How does a binder grip a site that mixes greasy leucines, exposed loop backbone and charged arginines? Each calls for different chemistry, and a small helical protein must offer them together. Our target is a BLUF domain-containing protein from Sphingomonas.

Target sequence: MTLKSLTYTSLASLDLTGADVDAILAKARELNALDGITGLLVFNGTRFLQIIEGSPPAIDDLVNRLRRDPRHSAFEIRDEREIEDRMFADWSMELVRVSTDRIDARETVSRQLPDAVPDDVHQRLVTMTENISGNIDMRS

Starting binder, 89 residues: NIKKIAIKLLKILEILYELLRKKREESDEDDEEIEDLEYDVEHLMRAIVRYLRSKDDDEKLYKSIRRYFRSIYSRAKRYFDFLDELLNQ

Structure prediction before any mutation:
């Protein structure tokens, strides 16, 4: 059976609170468990980065819903590939909250990624996290 | 004098938007970060205009505007090291 892995970024609506993000995660975990979708959601306070995996029809349907969701904008697919084995098999959806500091955000995501994640995917996720980060310059 | 601050932020974003457009046009290749930043600047500019037109002082929207501005500003400094002087005008 063929699995699809898809990574996207988006800009969170200015109206979203931390509590709103928690509610989004809770709903996503429920629905993803039903649809056989696993993955990781990264949030830095302004932008989302998400990698999802599952059957191609389930992923395609979720993407259609995500594109229409007014809780974010600027939905951009950054990677889409066929995979043989799940990278996030134990996670219906895991949320990683990161600071906007590039170094801290990179370290946090890198530490949380499962060993099953291949090196090239690992590096892309770290790079994408760095690219959406940067609104806290307190380190210099 | 919160609306005065918001007007200042809008003026800075207008300048930043033009700087980002020029940077993108000068590049031989697409830069996803520049494109995202351009979008985020325009999006925030629209939010500020909406805030300024409101009769009510929406403190939550203002705080979100400030948070997003700091994000955009920090990201933009990678490309334009003179931004700190713009804020001091």
């Amino acid at each position: 059976m063929t699995l699809k892995s898809l990574t996207y970024t988006s800009l969170a609506s200015l109206d979203l609170t931390g509590a709103d993000v928690d509610a989004i995660l809770a709903k996503a975990r429920e629905l993803n468990a039903l649809d056989g979708i696993t993955g990781l959601l990264v949030f830095n306070g302004t932008r989302f980065l998400q990698i999802i995996e599952g059957s191609p029809p389930a992923i395609d349907d979720l993407v259609n819903r995500l594109r229409r969701d007014p809780r974010h904008s600027a939905f951009e697919i950054r990677d889409e590939r066929e995979i043989e084995d799940r990278m996030f098999a134990d996670w219906s959806m895991e949320l990683v909250r990161v600071s906007t500091d590039r170094i801290d955000a990179r370290e946090t995501v890198s530490r949380q990624l499962p060993d099953a994640v291949p090196d090239d995917v690992h590096q892309r996720l770290v790079t994408m996290t760095e690219n959406i980060s940067g609104n806290i310059d307190m380190r210099s | 004098n919160i609306k005065k601050i918001a007007i200042k932020l809008l003026k800075i974003l207008e300048i930043l938007y033009e700087l980002l457009r020029k940077k993108r046009e000068e590049s031989d290749e697409d830069d996803e970060e520049i494109e995202d930043l351009e979008y985020d600047v325009e999006h925030l500019m629209r939010a500020i205009v909406r805030y300024l037109r409101s009769k009510d002082d929406d403190e939550k929207l203002y705080k979100s505007i400030r948070r997003y501005f700091r994000s955009i500003y920090s990201r933009a400094k990678r490309y334009f090291d003179f931004l700190d002087e713009l804020l001091n005008q």

Nothing here is measured in a lab: structures and outcomes alike are computed. The binder presents its second and third helices to the target. We compare each mutant with the parent sequence, meaning the best design so far.

## Mutant 1: S71T and R78E

With S71T and R78E, the predicted association is weaker than the parent's. In helix 3, binder S71 grazes target T46, and binder R78 lies against target R102. Glutamate might ease that repulsion, but the mutant has no reliable pose, and we cannot separate the two substitutions.

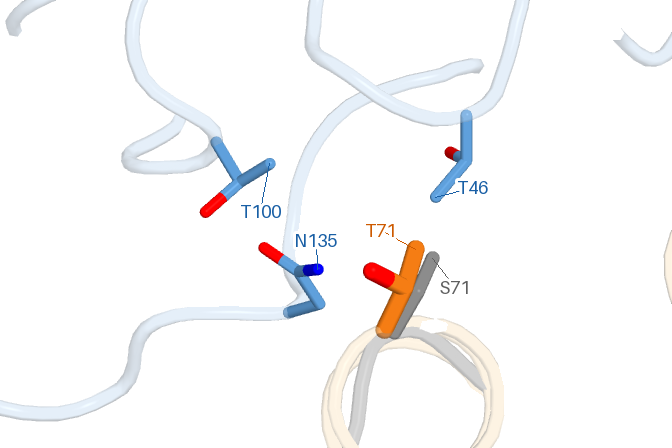
S71T overlaid on the earlier pose near target T46, T100 and N135, with the old side chain gray, the new orange and target residues blue. The close-ups each come from a single predicted structure, whose polar contacts are dashed; some don't hold up in repeat predictions, and the text doesn't count them.

## Mutant 2: D36K and R70L

Versus the parent, D36K with R70L is predicted to bind worse. Binder D36, in helix 2, rests against target R47 and forms a salt bridge with target R78; binder R70 has no steady partner. Lysine beside two arginines is a plausible culprit, though it is not tested alone and no dependable pose emerges.

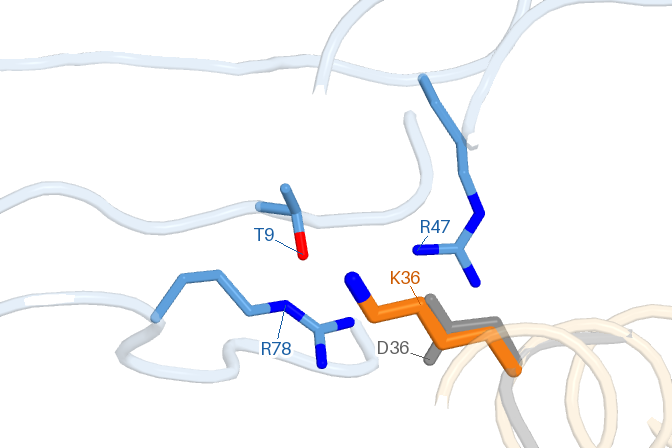
D36K overlaid on the earlier pose, with target T9, R47 and R78.

## Mutant 3: S74T

S74T probably impairs binding, by the computation. Binder S74, in helix 3, sits against target G134. Threonine branches close to the backbone and may fit awkwardly there, but its pose is too uncertain to tell.

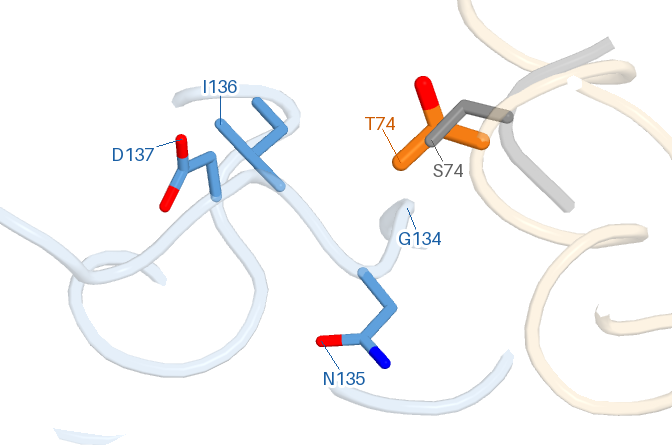
S74T with target G134, N135, I136 and D137.

## Mutant 4: A47V and R67Q

A47V with R67Q gives a looser predicted binder. Binder A47 just brushes target L14, while binder R67 hydrogen-bonds to the backbone of target G45. Valine could crowd, or glutamine fall short; the unresolved pose cannot distinguish these possibilities.

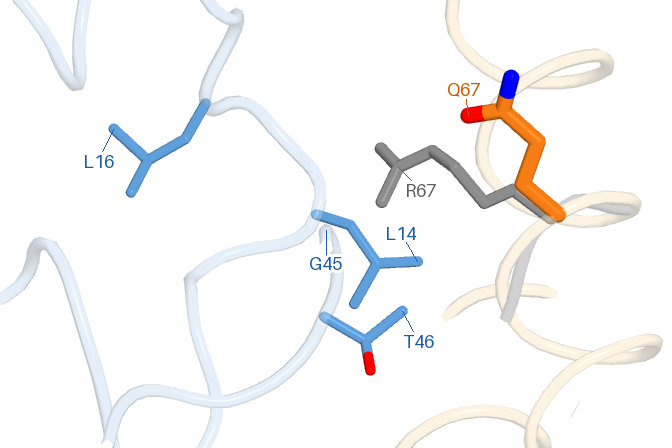
R67Q overlaid on the earlier pose, with target L14, L16, G45 and T46.

## Mutant 5: D36E

As a variant of the parent, D36E is a weaker predicted binder, with no trustworthy pose. The charge survives, but the chain is one carbon longer. Pairing with target R78 while resting against target R47 may therefore depend on aspartate's short reach.

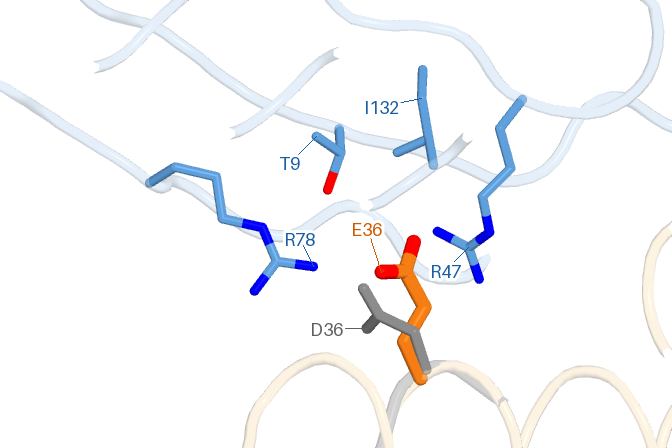
D36E overlaid on the earlier pose, with target T9, R47, R78 and I132.

## Mutant 6: E32Y

In the E32Y mutant, the predicted association is about as strong as the parent's. Tyrosine in helix 2 still lies against target R78 but gives up the salt bridge, and binder Y39 loses packing with target S73. This ion pair seems dispensable, at least with a ring in its place.

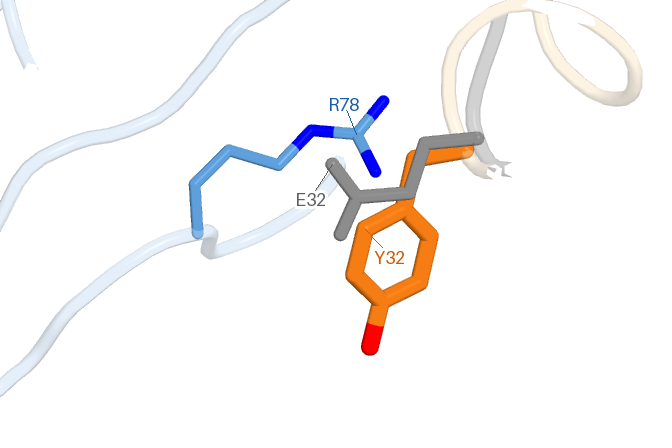
E32Y with target R78.

## Mutant 7: S74L

Versus the parent, S74L is expected to bind about equally well. Leucine trades contact with target G134 for glancing touches on T100, N135 and I136, and binder Y39 again loses packing with target S73. Size alone cannot explain threonine's result; where the chain branches may matter more.

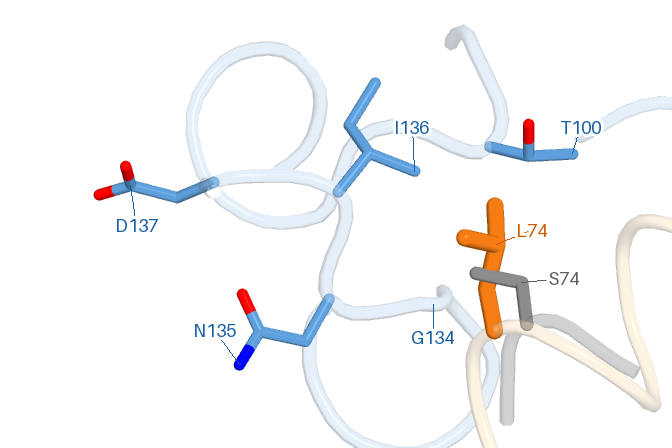
S74L with target T100, G134, N135, I136 and D137.

## Mutant 8: D36Y

D36Y is predicted to impair binding, and its pose is uncertain. Tyrosine cannot replace aspartate's salt bridge with target R78. Alongside glutamate and lysine, this suggests the position needs both shortness and negative charge.

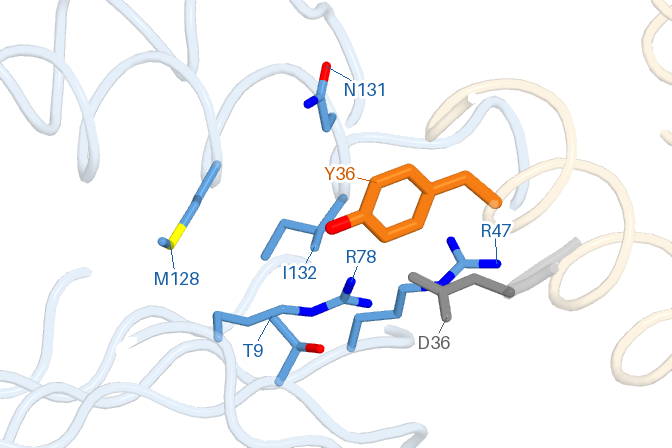
D36Y with target T9, R47, R78, M128, N131 and I132.

## Mutant 9: H43Y

H43Y gives a far tighter predicted binder. Histidine in helix 2 already nestles against target L11 and L14. Tyrosine keeps both contacts and adds a hydrogen bond to the L14 backbone. Its ring and more distant hydroxyl plausibly satisfy greasy side chains and polar backbone at once. This mutant becomes the parent.

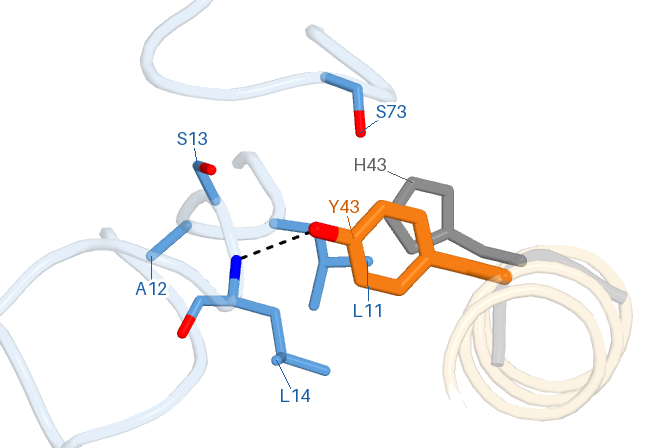
H43Y with target L11, A12, S13, L14 and S73.

## Mutant 10: Y39N and D84Q

The mutant carrying Y39N and D84Q is a much weaker predicted binder, without a credible pose. Binder Y39 covers target L11, S73 and A74 and hydrogen-bonds to S73, whereas binder D84, in helix 4, has no steady contact. Losing the ring is the likelier cause, though the pair cannot prove it.

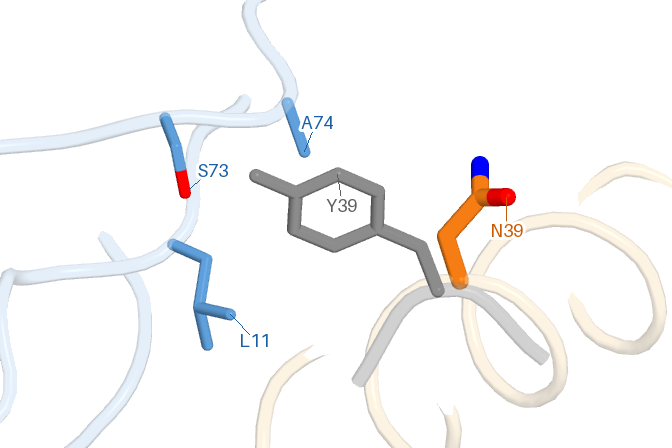
Y39N with target L11, S73 and A74.

## Mutant 11: Y68I

With Y68I, the predicted association is far weaker, and no pose is dependable. Binder Y68, in helix 3, touches target L11, L14 and T46 and hydrogen-bonds to the backbone of A12 and S13. Isoleucine is greasy but lacks the reach and the hydroxyl, so hydrophobicity alone appears insufficient.

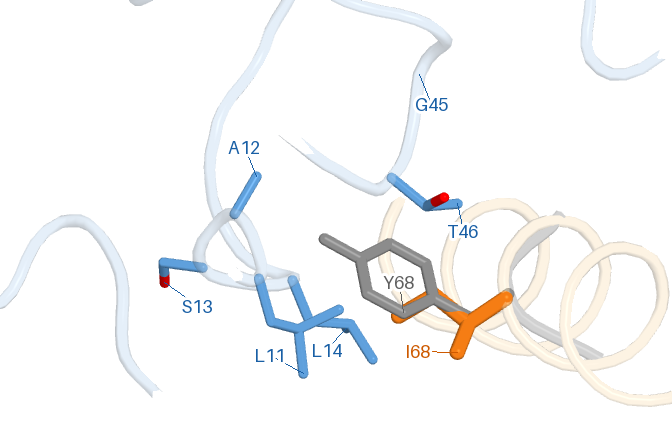
Y68I overlaid on the earlier pose, with target L11, A12, S13, L14, G45 and T46.

## Mutant 12: E33N and L86E

Versus the parent, E33N with L86E is predicted to bind better. In helix 2, glutamate only skims target N131, while the shorter, neutral asparagine settles against it. Binder position 86 has no steady contact before or after, and binder K77 gains a salt bridge with target D137. We cannot apportion the credit, and both substitutions carry forward.

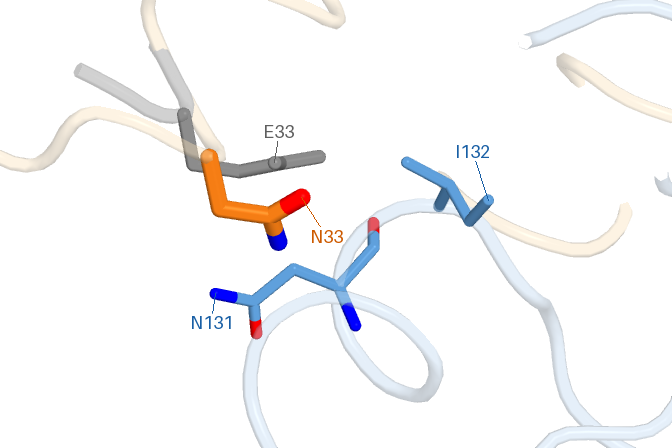
E33N with target N131 and I132.

## Mutant 13: L61Y

L61Y makes essentially no difference to predicted binding. Leucine and tyrosine both lean on target L14 from helix 3, and the hydroxyl gains no bond to the target. A nonpolar surface seems enough, and the parent stays.

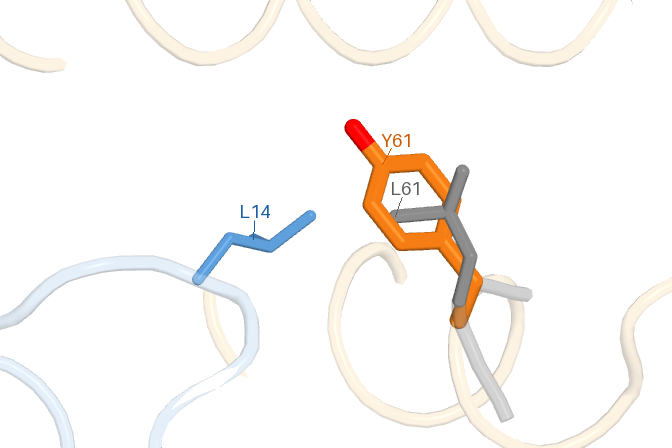
L61Y with target L14.

## Mutant 14: L44F

L44F gives a far looser predicted binder. In helix 2, phenylalanine presses on target L14, which leucine only grazes. Binder R67 gains a hydrogen bond to the target L16 backbone, but binder Y39 and Y68 lose theirs to target S73 and S13. The K77 salt bridge also goes, and binder D36 nears the like charge of target E76. The added bulk probably disturbs better contacts than it makes.

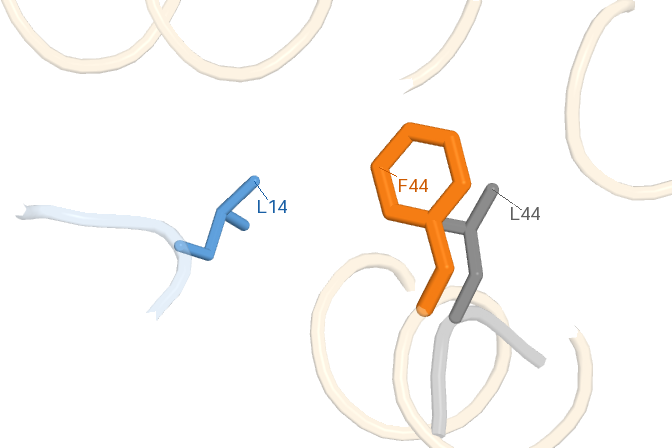
L44F with target L14.

## Mutant 15: R70K

As a variant of the parent, R70K is predicted to be about equally effective. Neither positive side chain in helix 3 steadily touches the target. Binder K77 loses its salt bridge with target D137, suggesting that this pair contributes little.

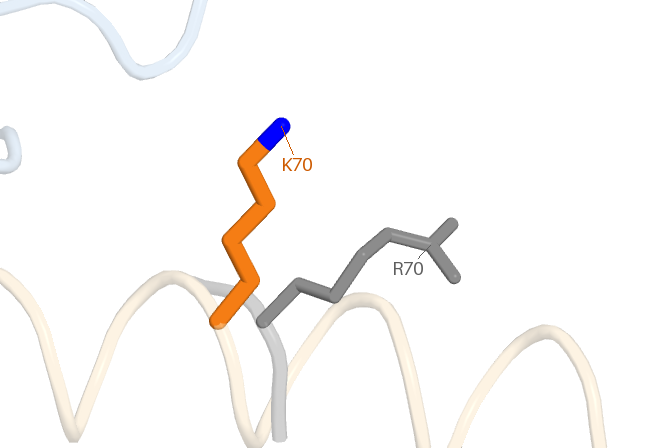
R70K, with no target residue close enough to draw.

## Mutant 16: R75Q

In the R75Q mutant, the predicted association is much weaker. Binder R75, in helix 3, lies along target I132 and S133 despite the nearby positive charge of target R47. Glutamine instead hydrogen-bonds to target T46, and the pose shifts. New bonds form to target R124 and N131, but binder Y39 and R67 lose their hydrogen bonds and N33 its packing. Arginine's long chain may hold the binder in register, outweighing the repulsion.

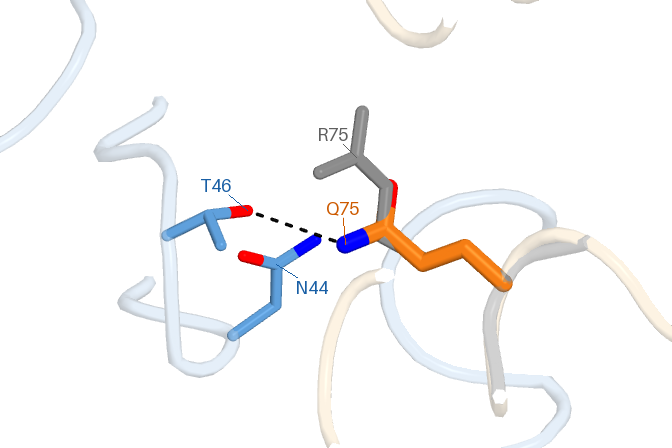
R75Q with target N44 and T46, the old binder overlaid on the new pose.

## Mutant 17: S71N

Versus the parent, S71N is predicted to bind better. In this parent, binder S71 touches and hydrogen-bonds to target T46. Asparagine keeps the packing but bonds to the backbone of target I132 instead, plausibly bridging two parts of the site with its longer reach. Binder R78 gains a hydrogen bond to the target S133 backbone, while the K77 salt bridge disappears. We keep this substitution.

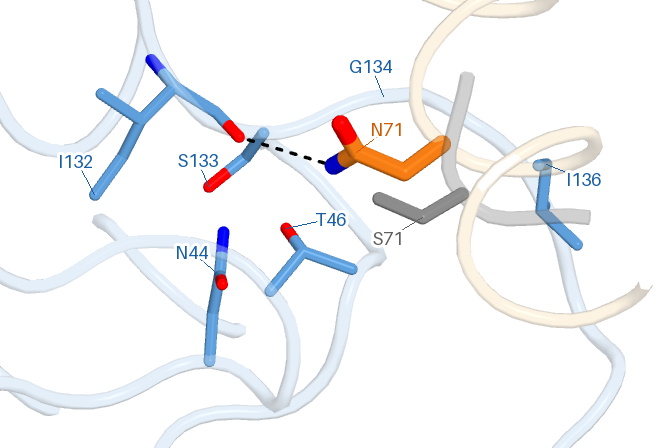
S71N with target N44, T46, I132, S133, G134 and I136.

## What this target wants

The best design carries E33N, H43Y, S71N and L86E. Its modelled interface is confident, and its predicted binding is far better than at the start.

Final binder: NIKKIAIKLLKILEILYELLRKKREESDEDDENIEDLEYDVEYLMRAIVRYLRSKDDDEKLYKSIRRYFRNIYSRAKRYFDFLDEELNQ

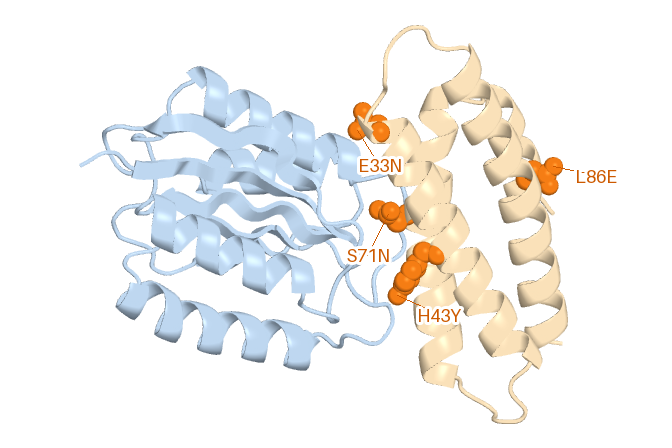
The final complex, with the target pale blue, the binder pale orange and side chains that differ from the start as orange spheres.

The predictions favor tyrosines at binder positions 39, 43 and 68, with rings around target L11 and L14 and hydrogen bonds to the neighboring loops. They favor a short acid at binder 36, facing the target's arginines, alongside the untested salt bridge from binder D40 to target R47. Along target I132 and S133, they favor asparagine at binder 71 and a long arginine at 75. Asparagine at binder 33 also looks suitable, though it is tested only with L86E.

Binder positions 32, 61 and 70 tolerate the single substitutions tried. The predictions argue against threonine at binder 74, phenylalanine at 44, lengthening or neutralizing the acid at 36, and giving up a central tyrosine. Before removing an apparent charge clash such as binder R75's, look at what else that side chain holds.